A lysine at the end of a glycine-rich loop marks this site on deoxynucleotide monophosphate kinase from Hyphomicrobiales. In such kinases, this loop typically cradles nucleotide phosphates.

Target sequence: MKHRLIGLMGYAGAGKSEVARLLRERHGYQSPHIVQPLKAMLGTLLREIGHDAETIARYVDGDLKREVIPELGVTSTWAQQTLGNEWGRVCIRPDLWLSLWLARADKIIAGGGRVAQESVRFPNEAEALRARGALLIEVRRPGVGPLSDHPSEKLPAQADLILQNDGSLDDLRAAVDNLMAA

Starting minibinder, 94 residues: MSKQEKFEKLKGELLVNIDDIIGDADYQLEDGLEKPEHFPGFDELAKIRNRIEKENDVKKLVEIVKEMLEAFKDLPVFSQFDKILEELEEVERS

In silico complex, binder last:
């Protein structure tokens, strides 16, 4: 209850998605996806060209995400990637998606809500969250580390605390509940 | 806990942990800032994940998990599934 804004970090497979789900379902957090706006933009395009809501969901976040969208000649993944970077960051501004997410988070918090960023990826994201008084949590699992030597696999900041995910899903739930009760 | 209940619990844990790996990769790739070559084979992992979800036979599930671990043997994050595989094999033998 003390922390209105949480940032989760950790390597792939550490358990960040499950921690975010537990925060949403048990502790009243919202965790909007940082690129939900571009997903909505693509969904609108697909509706305009005639796809129904079920098919759009399958292309944007489901089993058709990596399939070519016939009317576009590219995959949904490619369409999202080029909306995100080539259009959003390069054409509009480098911090477009982060700034939109922060504005939404600020509104939720001003309304008395709680917000979690499910995956803090970069130092500038961590800095923006810290400036807002966020609690930065590293979710850690034994044997889980970077997938490659690429610099993007480095954690973006030193966390305020470490949430150990070294047991069952029930153990993780209890750890999240205990964290939130403190 | 019954054999069936333990099977369903282990399958659920398997799927949650696979989804965390896929979701993290998707989260990093979807805005185009990261490159796909940093997350090789995750399209194939998504297909394996779907096969796991639909599988209700413990012997066949064990075979799929072994296939996954072989396909991703060079990625240390997949060693987390060694224990789940052992527990599924115990359920298979029970």
């Amino acid at each position: 209850m003390k922390h209105r804004l949480i940032g989760l970090m950790g390597y792939a497979g550490a358990g960040k998605s499950e921690v975010a789900r537990l925060l949403r379902e048990r502790h009243g957090y919202q965790s909007p996806h940082i690129v939900q706006p571009l997903k909505a933009m693509l969904g609108t395009l697909l509706r305009e060209i005639g796809h129904d809501a079920e098919t759009i969901a399958r292309y944007v976040d489901g089993d058709l995400k990596r399939e070519v969208i016939p009317e576009l000649g590219v995959t949904s993944t490619w369409a999202q990637q080029t909306l995100g970077n080539e259009w959003g960051r390069v054409c509009i501004r480098p911090d477009l998606w982060l700034s939109l997410w922060l504005a939404r988070a600020d509104k939720i918090i001003a309304g008395g809500g709680r917000v979690a960023q499910e995956s803090v990826r970069f130092p500038n994201e961590a800095e923006a969250l810290r400036a807002r008084g966020a609690l930065l949590i590293e979710v850690r699992r034994p044997g889980v580390g970077p997938l490659s030597d690429h610099p993007s696999e480095k954690l973006p900041a030193q966390a305020d605390l470490i949430l150990q995910n070294d047991g069952s899903l029930d153990d993780l739930r209890a750890a999240v509940d205990n964290l939130m009760a403190a | 806990m019954s054999k069936q209940e333990k099977f369903e619990k282990l399958k659920g844990e398997l799927l949650v942990n696979i989804d965390d790996i896929i979701g993290d990769a998707d989260y990093q790739l979807e805005d185009g800032l990261e490159k796909p070559e940093h997350f090789p084979g995750f399209d194939e992992l998504a297909k394996i994940r779907n096969r796991i979800e639909k599988e209700n036979d413990v012997k066949k599930l064990v075979e799929i998990v072994k296939e996954m671990l072989e396909a991703f043997k060079d990625l240390p994050v997949f060693s987390q599934f060694d224990k789940i595989l052992e527990e599924l094999e115990e359920v298979e033998r029970s």

Every structure and effect here is computed rather than measured, with designs compared by their predicted interfaces. Each trial makes swaps in the best binder so far, called the reference.

Q: How would you describe the impact of L to G at position 33 on binding?

A: Positive, by prediction. The binder's loop leucine rests against target R89 and F122, which glycine only grazes, while binder A46 gains contact with target R66. Glycine's flexibility may let the loop settle more comfortably. This variant becomes the reference.

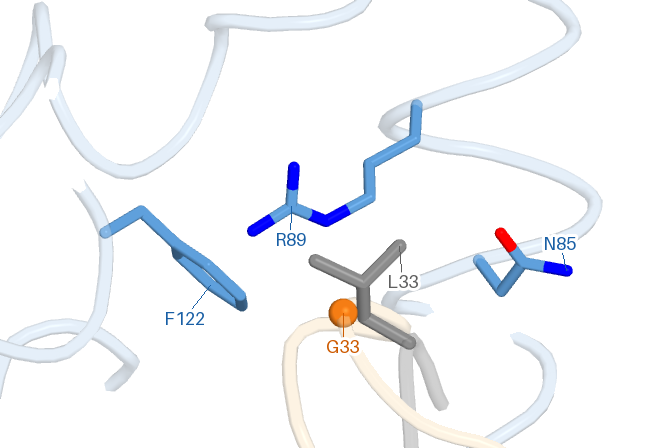
L to G at position 33 near target N85, R89 and F122, with the old side chain gray, the new one orange and target residues blue. The close-ups each come from a single predicted structure, whose polar contacts are dashed; some don't hold up in repeat predictions, and the text doesn't count them.

Q: Is E to L at position 30, with L to N at position 75, worth synthesizing for tighter binding?

A: No, it is predicted to bind far worse. Binder E30 forms salt bridges with target K39 and K65, whereas binder L75 merely brushes target L147. The variant cannot be placed reliably. Losing the charge is the likelier cause, though the swaps are not separated.

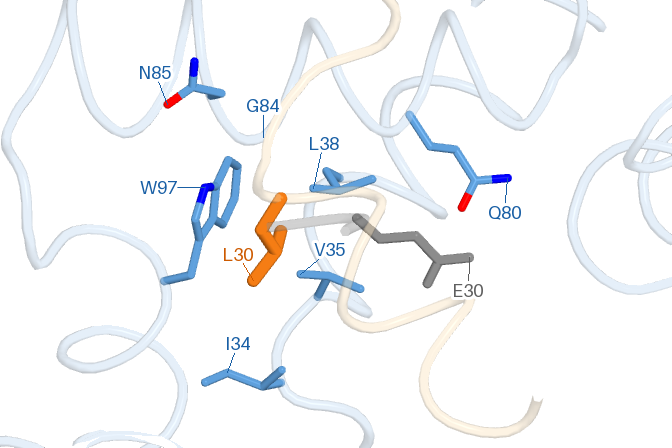
E to L at position 30, overlaid on the earlier pose, near target V35, Q80 and W97.

Q: Could D to N at position 20, with E to Q at position 34, boost affinity?

A: No, predicted binding falls sharply. Binder D20 accepts hydrogen bonds from the target backbone from G13 through S17, much as a phosphate would, and binder E34 bonds to target S152. The variant has no dependable pose. Similar shape seems insufficient without the charge, at one position or both.

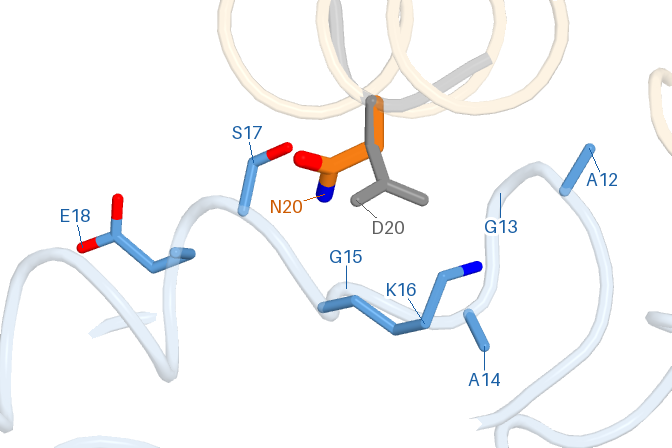
D to N at position 20, overlaid on the earlier pose, beside target A12 through E18.

Q: What is the predicted binding consequence of I to Y at position 21?

A: Decline. Isoleucine skims target A12 and G13, and tyrosine presses against A12. However, binder D20 loses its hydrogen bond to target G13, and binder K9 its salt bridge to target D170. The larger ring may nudge the first helix out of place.

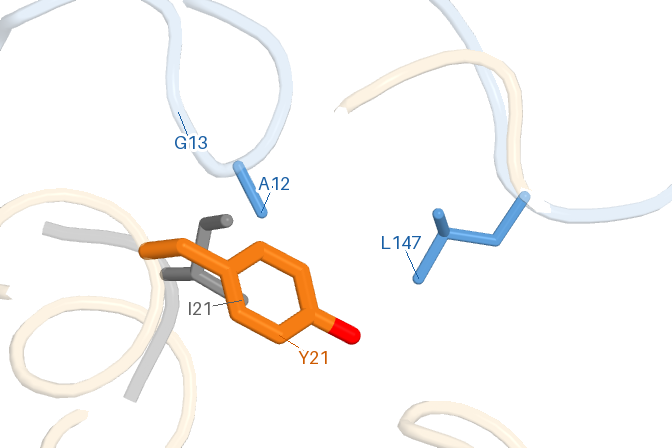
I to Y at position 21 near target A12, G13 and L147.

Q: Does E to P at position 13, with D to E at position 31, favor or disfavor binding?

A: Neither, as modelled, so the reference stays. Proline keeps the contact with target L169. At binder position 31, glutamate retains the salt bridge to target R89, loses that to R121, and trades contacts with V35 and W97 for I34 and F122. Either acid lies near the target's negatively charged E125.

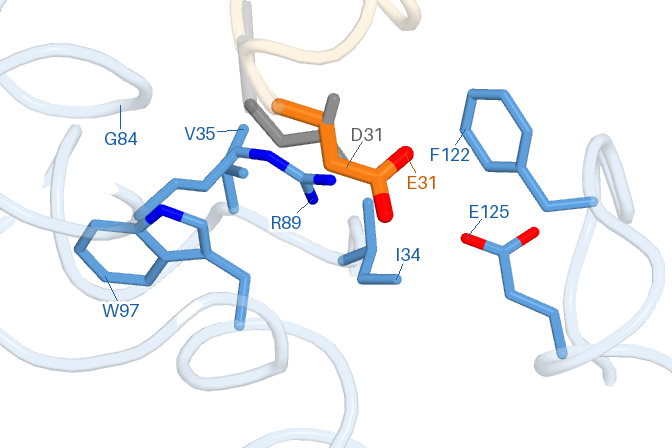
D to E at position 31 among target I34, R89, F122 and E125.

Q: What impact does E to M at position 30 have on binding?

A: A negative one, by prediction. The salt bridges to target K39 and K65 disappear, and the binder shifts, with methionine lying against target I34, V35 and W97. Binder D26 gains a bridge to target K39 but loses one to R66. Nonpolar contact apparently cannot replace this glutamate's charge pairing.

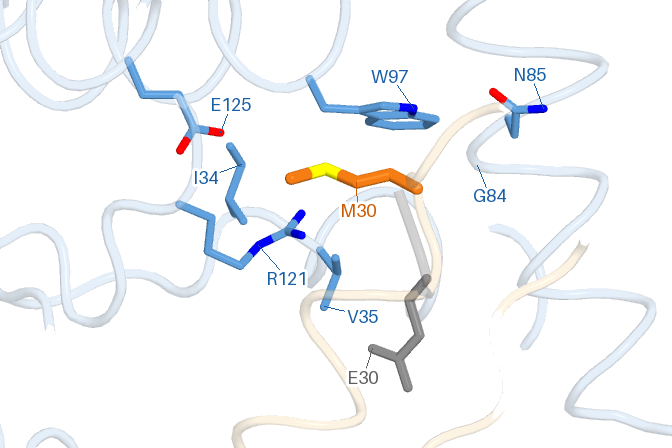
E to M at position 30 near target I34, V35 and W97.

Q: If tighter binding is the goal, is D to F at position 26, with Q to T at position 80, worth making?

A: No, expect much weaker binding. Binder D26 pairs with target K65 and R66, and binder Q80 hydrogen-bonds to target R141. Phenylalanine lacks the charge and threonine may lack the reach, but with no trustworthy pose for the variant, both explanations remain guesses.

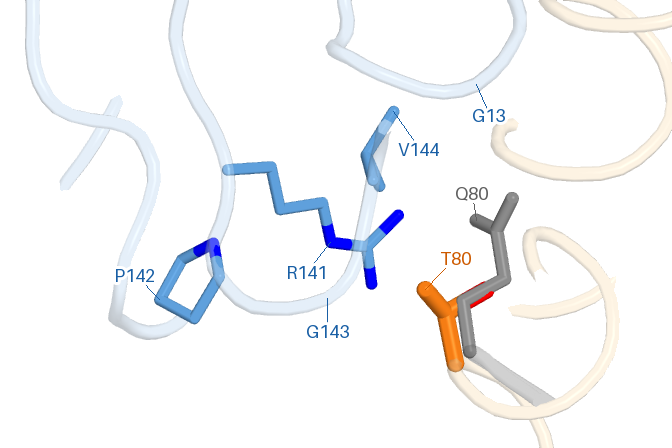
Q to T at position 80 near target R141 through V144.

Q: Could E to R at position 13, with E to D at position 30, raise affinity?

A: No, modelled binding drops. Arginine gives up the contact with target L169, while nearby binder K9 loses target D170 and binder V16 loses target L169. Aspartate still bridges to target K39 and K65. The losses cluster around position 13, although the shorter acid may contribute.

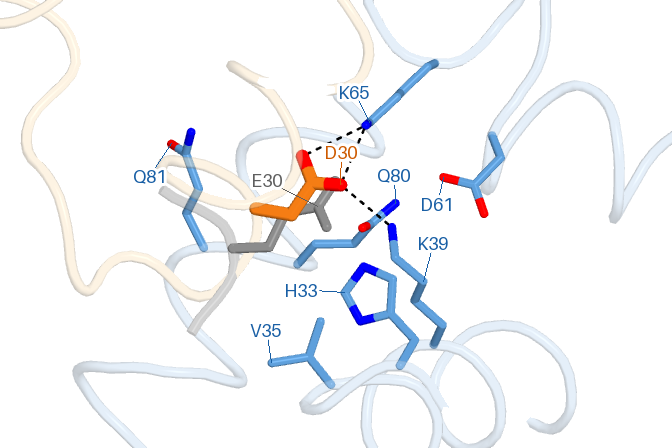
E to D at position 30 near target K39, D61, K65 and Q81.

Q: Briefly, what follows for binding from D to F at position 20, with H to Q at position 38?

A: A steep predicted decline. In the reference, binder D20 nests in the target's glycine-rich loop and binder H38 hydrogen-bonds to target H150. The variant's placement is uncertain. A bulky ring unable to accept the loop's hydrogen bonds is a plausible culprit, but it is not tested alone.

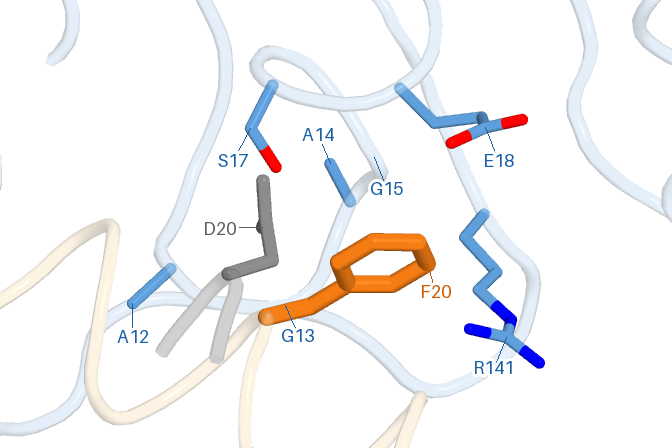
D to F at position 20 beside target G13, A14, G15 and S17.

Q: Is binding favored or disfavored by D to M at position 31, with E to L at position 34?

A: It is strongly favored in the prediction. Methionine gives up salt bridges to target R89 and R121 but keeps the backbone hydrogen bond to R89, nestling among V35, R89, W97 and F122. It also removes a negative charge beside target E125. Leucine exchanges a hydrogen bond to target S152 for contact with H150. This partly nonpolar region seems to suit uncharged side chains, though neither swap can take sole credit. Both enter the reference.

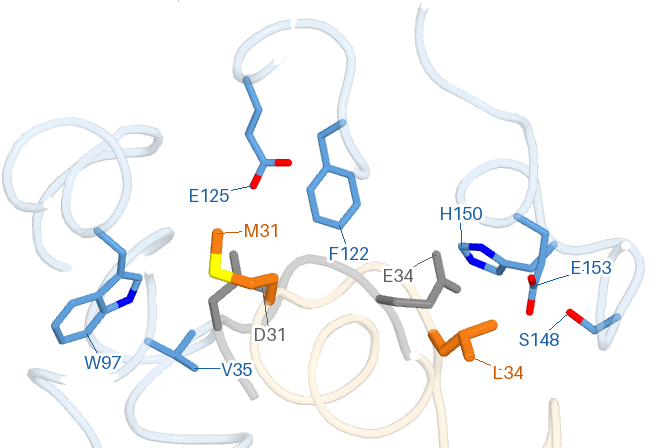
D to M at position 31 and E to L at position 34 near target V35, W97, F122 and H150.

Q: How does D to E at position 43, with A to W at position 46, affect binding?

A: Negatively, as computed. Either acid at position 43 only grazes target R66, and tryptophan leans on that arginine just as alanine does. The added bulk finds no new partner, and the contacts do not explain the decline.

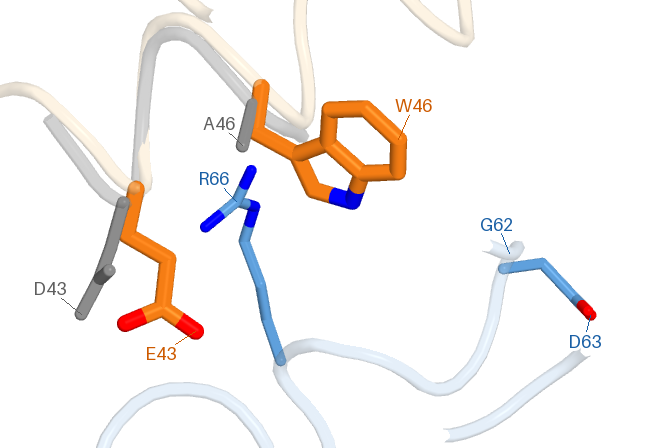
D to E at position 43 and A to W at position 46 near target G62, D63 and R66.

Q: Would L to Y at position 29, with E to D at position 30, merit synthesis as a tighter binder?

A: No, its predicted binding is far weaker. Binder L29 sits against target Q81, which tyrosine hardly reaches. Aspartate here loses the salt bridges to target K39 and K65 and the backbone hydrogen bond to N85. Since aspartate keeps those bridges in an earlier trial, the tyrosine or the changed reference probably matters too.

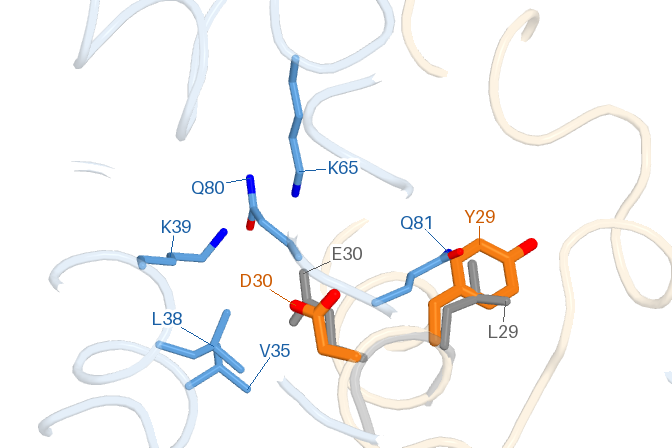
L to Y at position 29 and E to D at position 30 near target K39, K65 and Q81.

Q: Could H to R at position 38, with K to E at position 54, strengthen binding?

A: No, it is expected to weaken it. Arginine keeps contact with target H150 and adds a hydrogen bond to S152 and a salt bridge to E153. Meanwhile, binder Q28 and G33 lose hydrogen bonds to target S152 and H150, respectively, and position 54 loses its faint contact with target D63. The new interactions may come at their neighbors' expense.

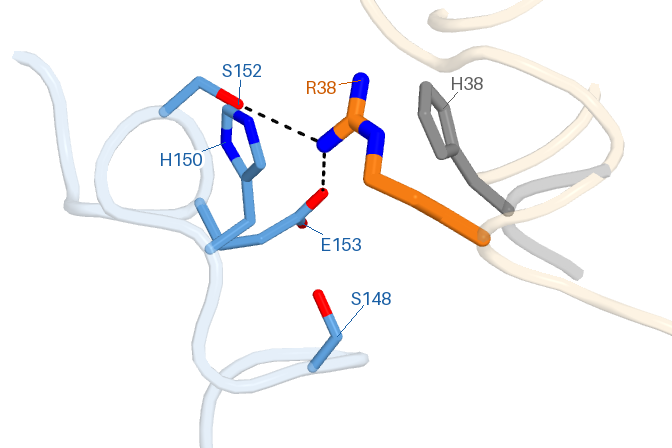
H to R at position 38 near target H150, S152 and E153.

Q: Which word sums up the modelled effect on binding of Q to E at position 28?

A: Decline. Both side chains lie against target R121. Glutamate adds a salt bridge there, but loses the hydrogen bond to target S152 and sits close to E153. Repulsion and the lost bond may outweigh the new pairing.

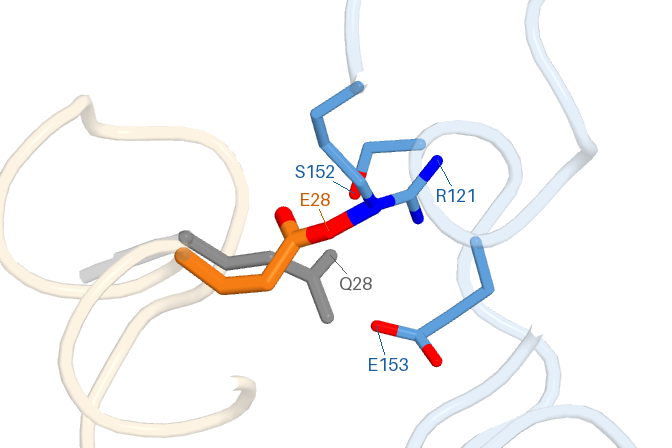
Q to E at position 28 near target R121, S152 and E153.

Q: Does G to Y at position 12, with F to L at position 39, favor or disfavor binding?

A: It favors predicted binding. Glycine has no lasting target contact, whereas tyrosine hydrogen-bonds to target R21 and rests on L169. Leucine preserves phenylalanine's contact with target L147. Elsewhere, binder F42 moves from target R66 to L147, and binder D43 gains a salt bridge to target R66. Tyrosine's reach plausibly helps, but its share is not isolated. Both swaps are kept.

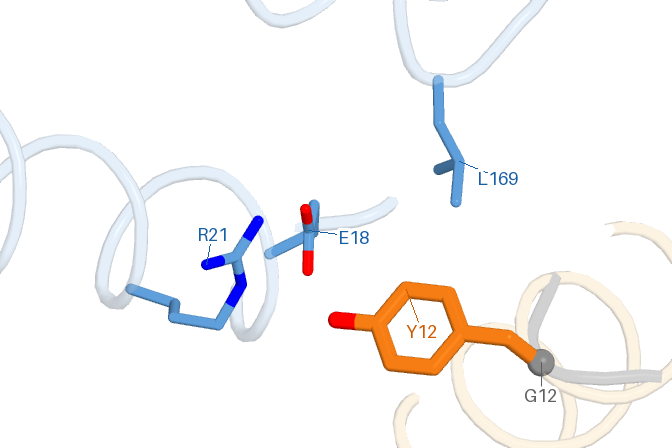
G to Y at position 12 near target E18, R21 and L169.

The best design overall carries Y12, M31, G33, L34 and L39. Its interface is confidently modelled, and it is predicted to bind far better than the start.

Final sequence: MSKQEKFEKLKYELLVNIDDIIGDADYQLEMGGLKPEHLPGFDELAKIRNRIEKENDVKKLVEIVKEMLEAFKDLPVFSQFDKILEELEEVERS

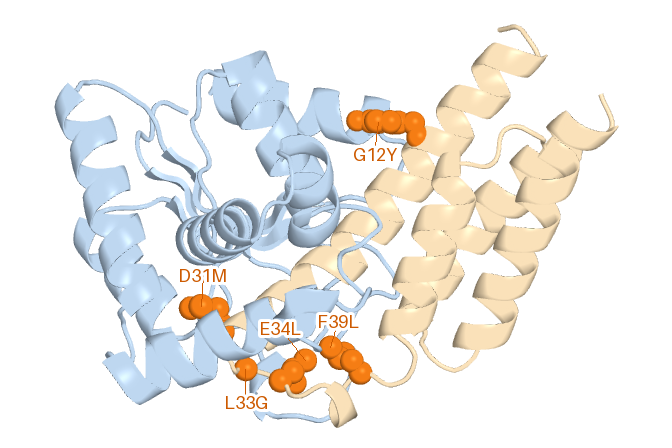
The whole final complex, with the target pale blue, the binder pale orange and side chains that differ from the start as orange spheres.

The predictions favor a binder whose first helix places acids selectively: D20 in the target's glycine-rich loop, D24 by target K16 and R121, D26 by target K65 and R66, and E30 between target K39 and K65. Of these, only E30 is tested alone. Neutral glutamine is preferred to glutamate at position 28, near target E153.

Around those acids, they favor glycine at position 33 and nonpolar side chains at positions 31 and 34, with methionine against target V35, W97 and F122 and leucine against H150. Tyrosine at position 12, reaching target R21 and L169, does well together with leucine at position 39, against target L147. They argue against removing the charge at positions 20, 26 or 30, adding bulk at position 21, and assuming that an extra salt bridge helps whatever surrounds it.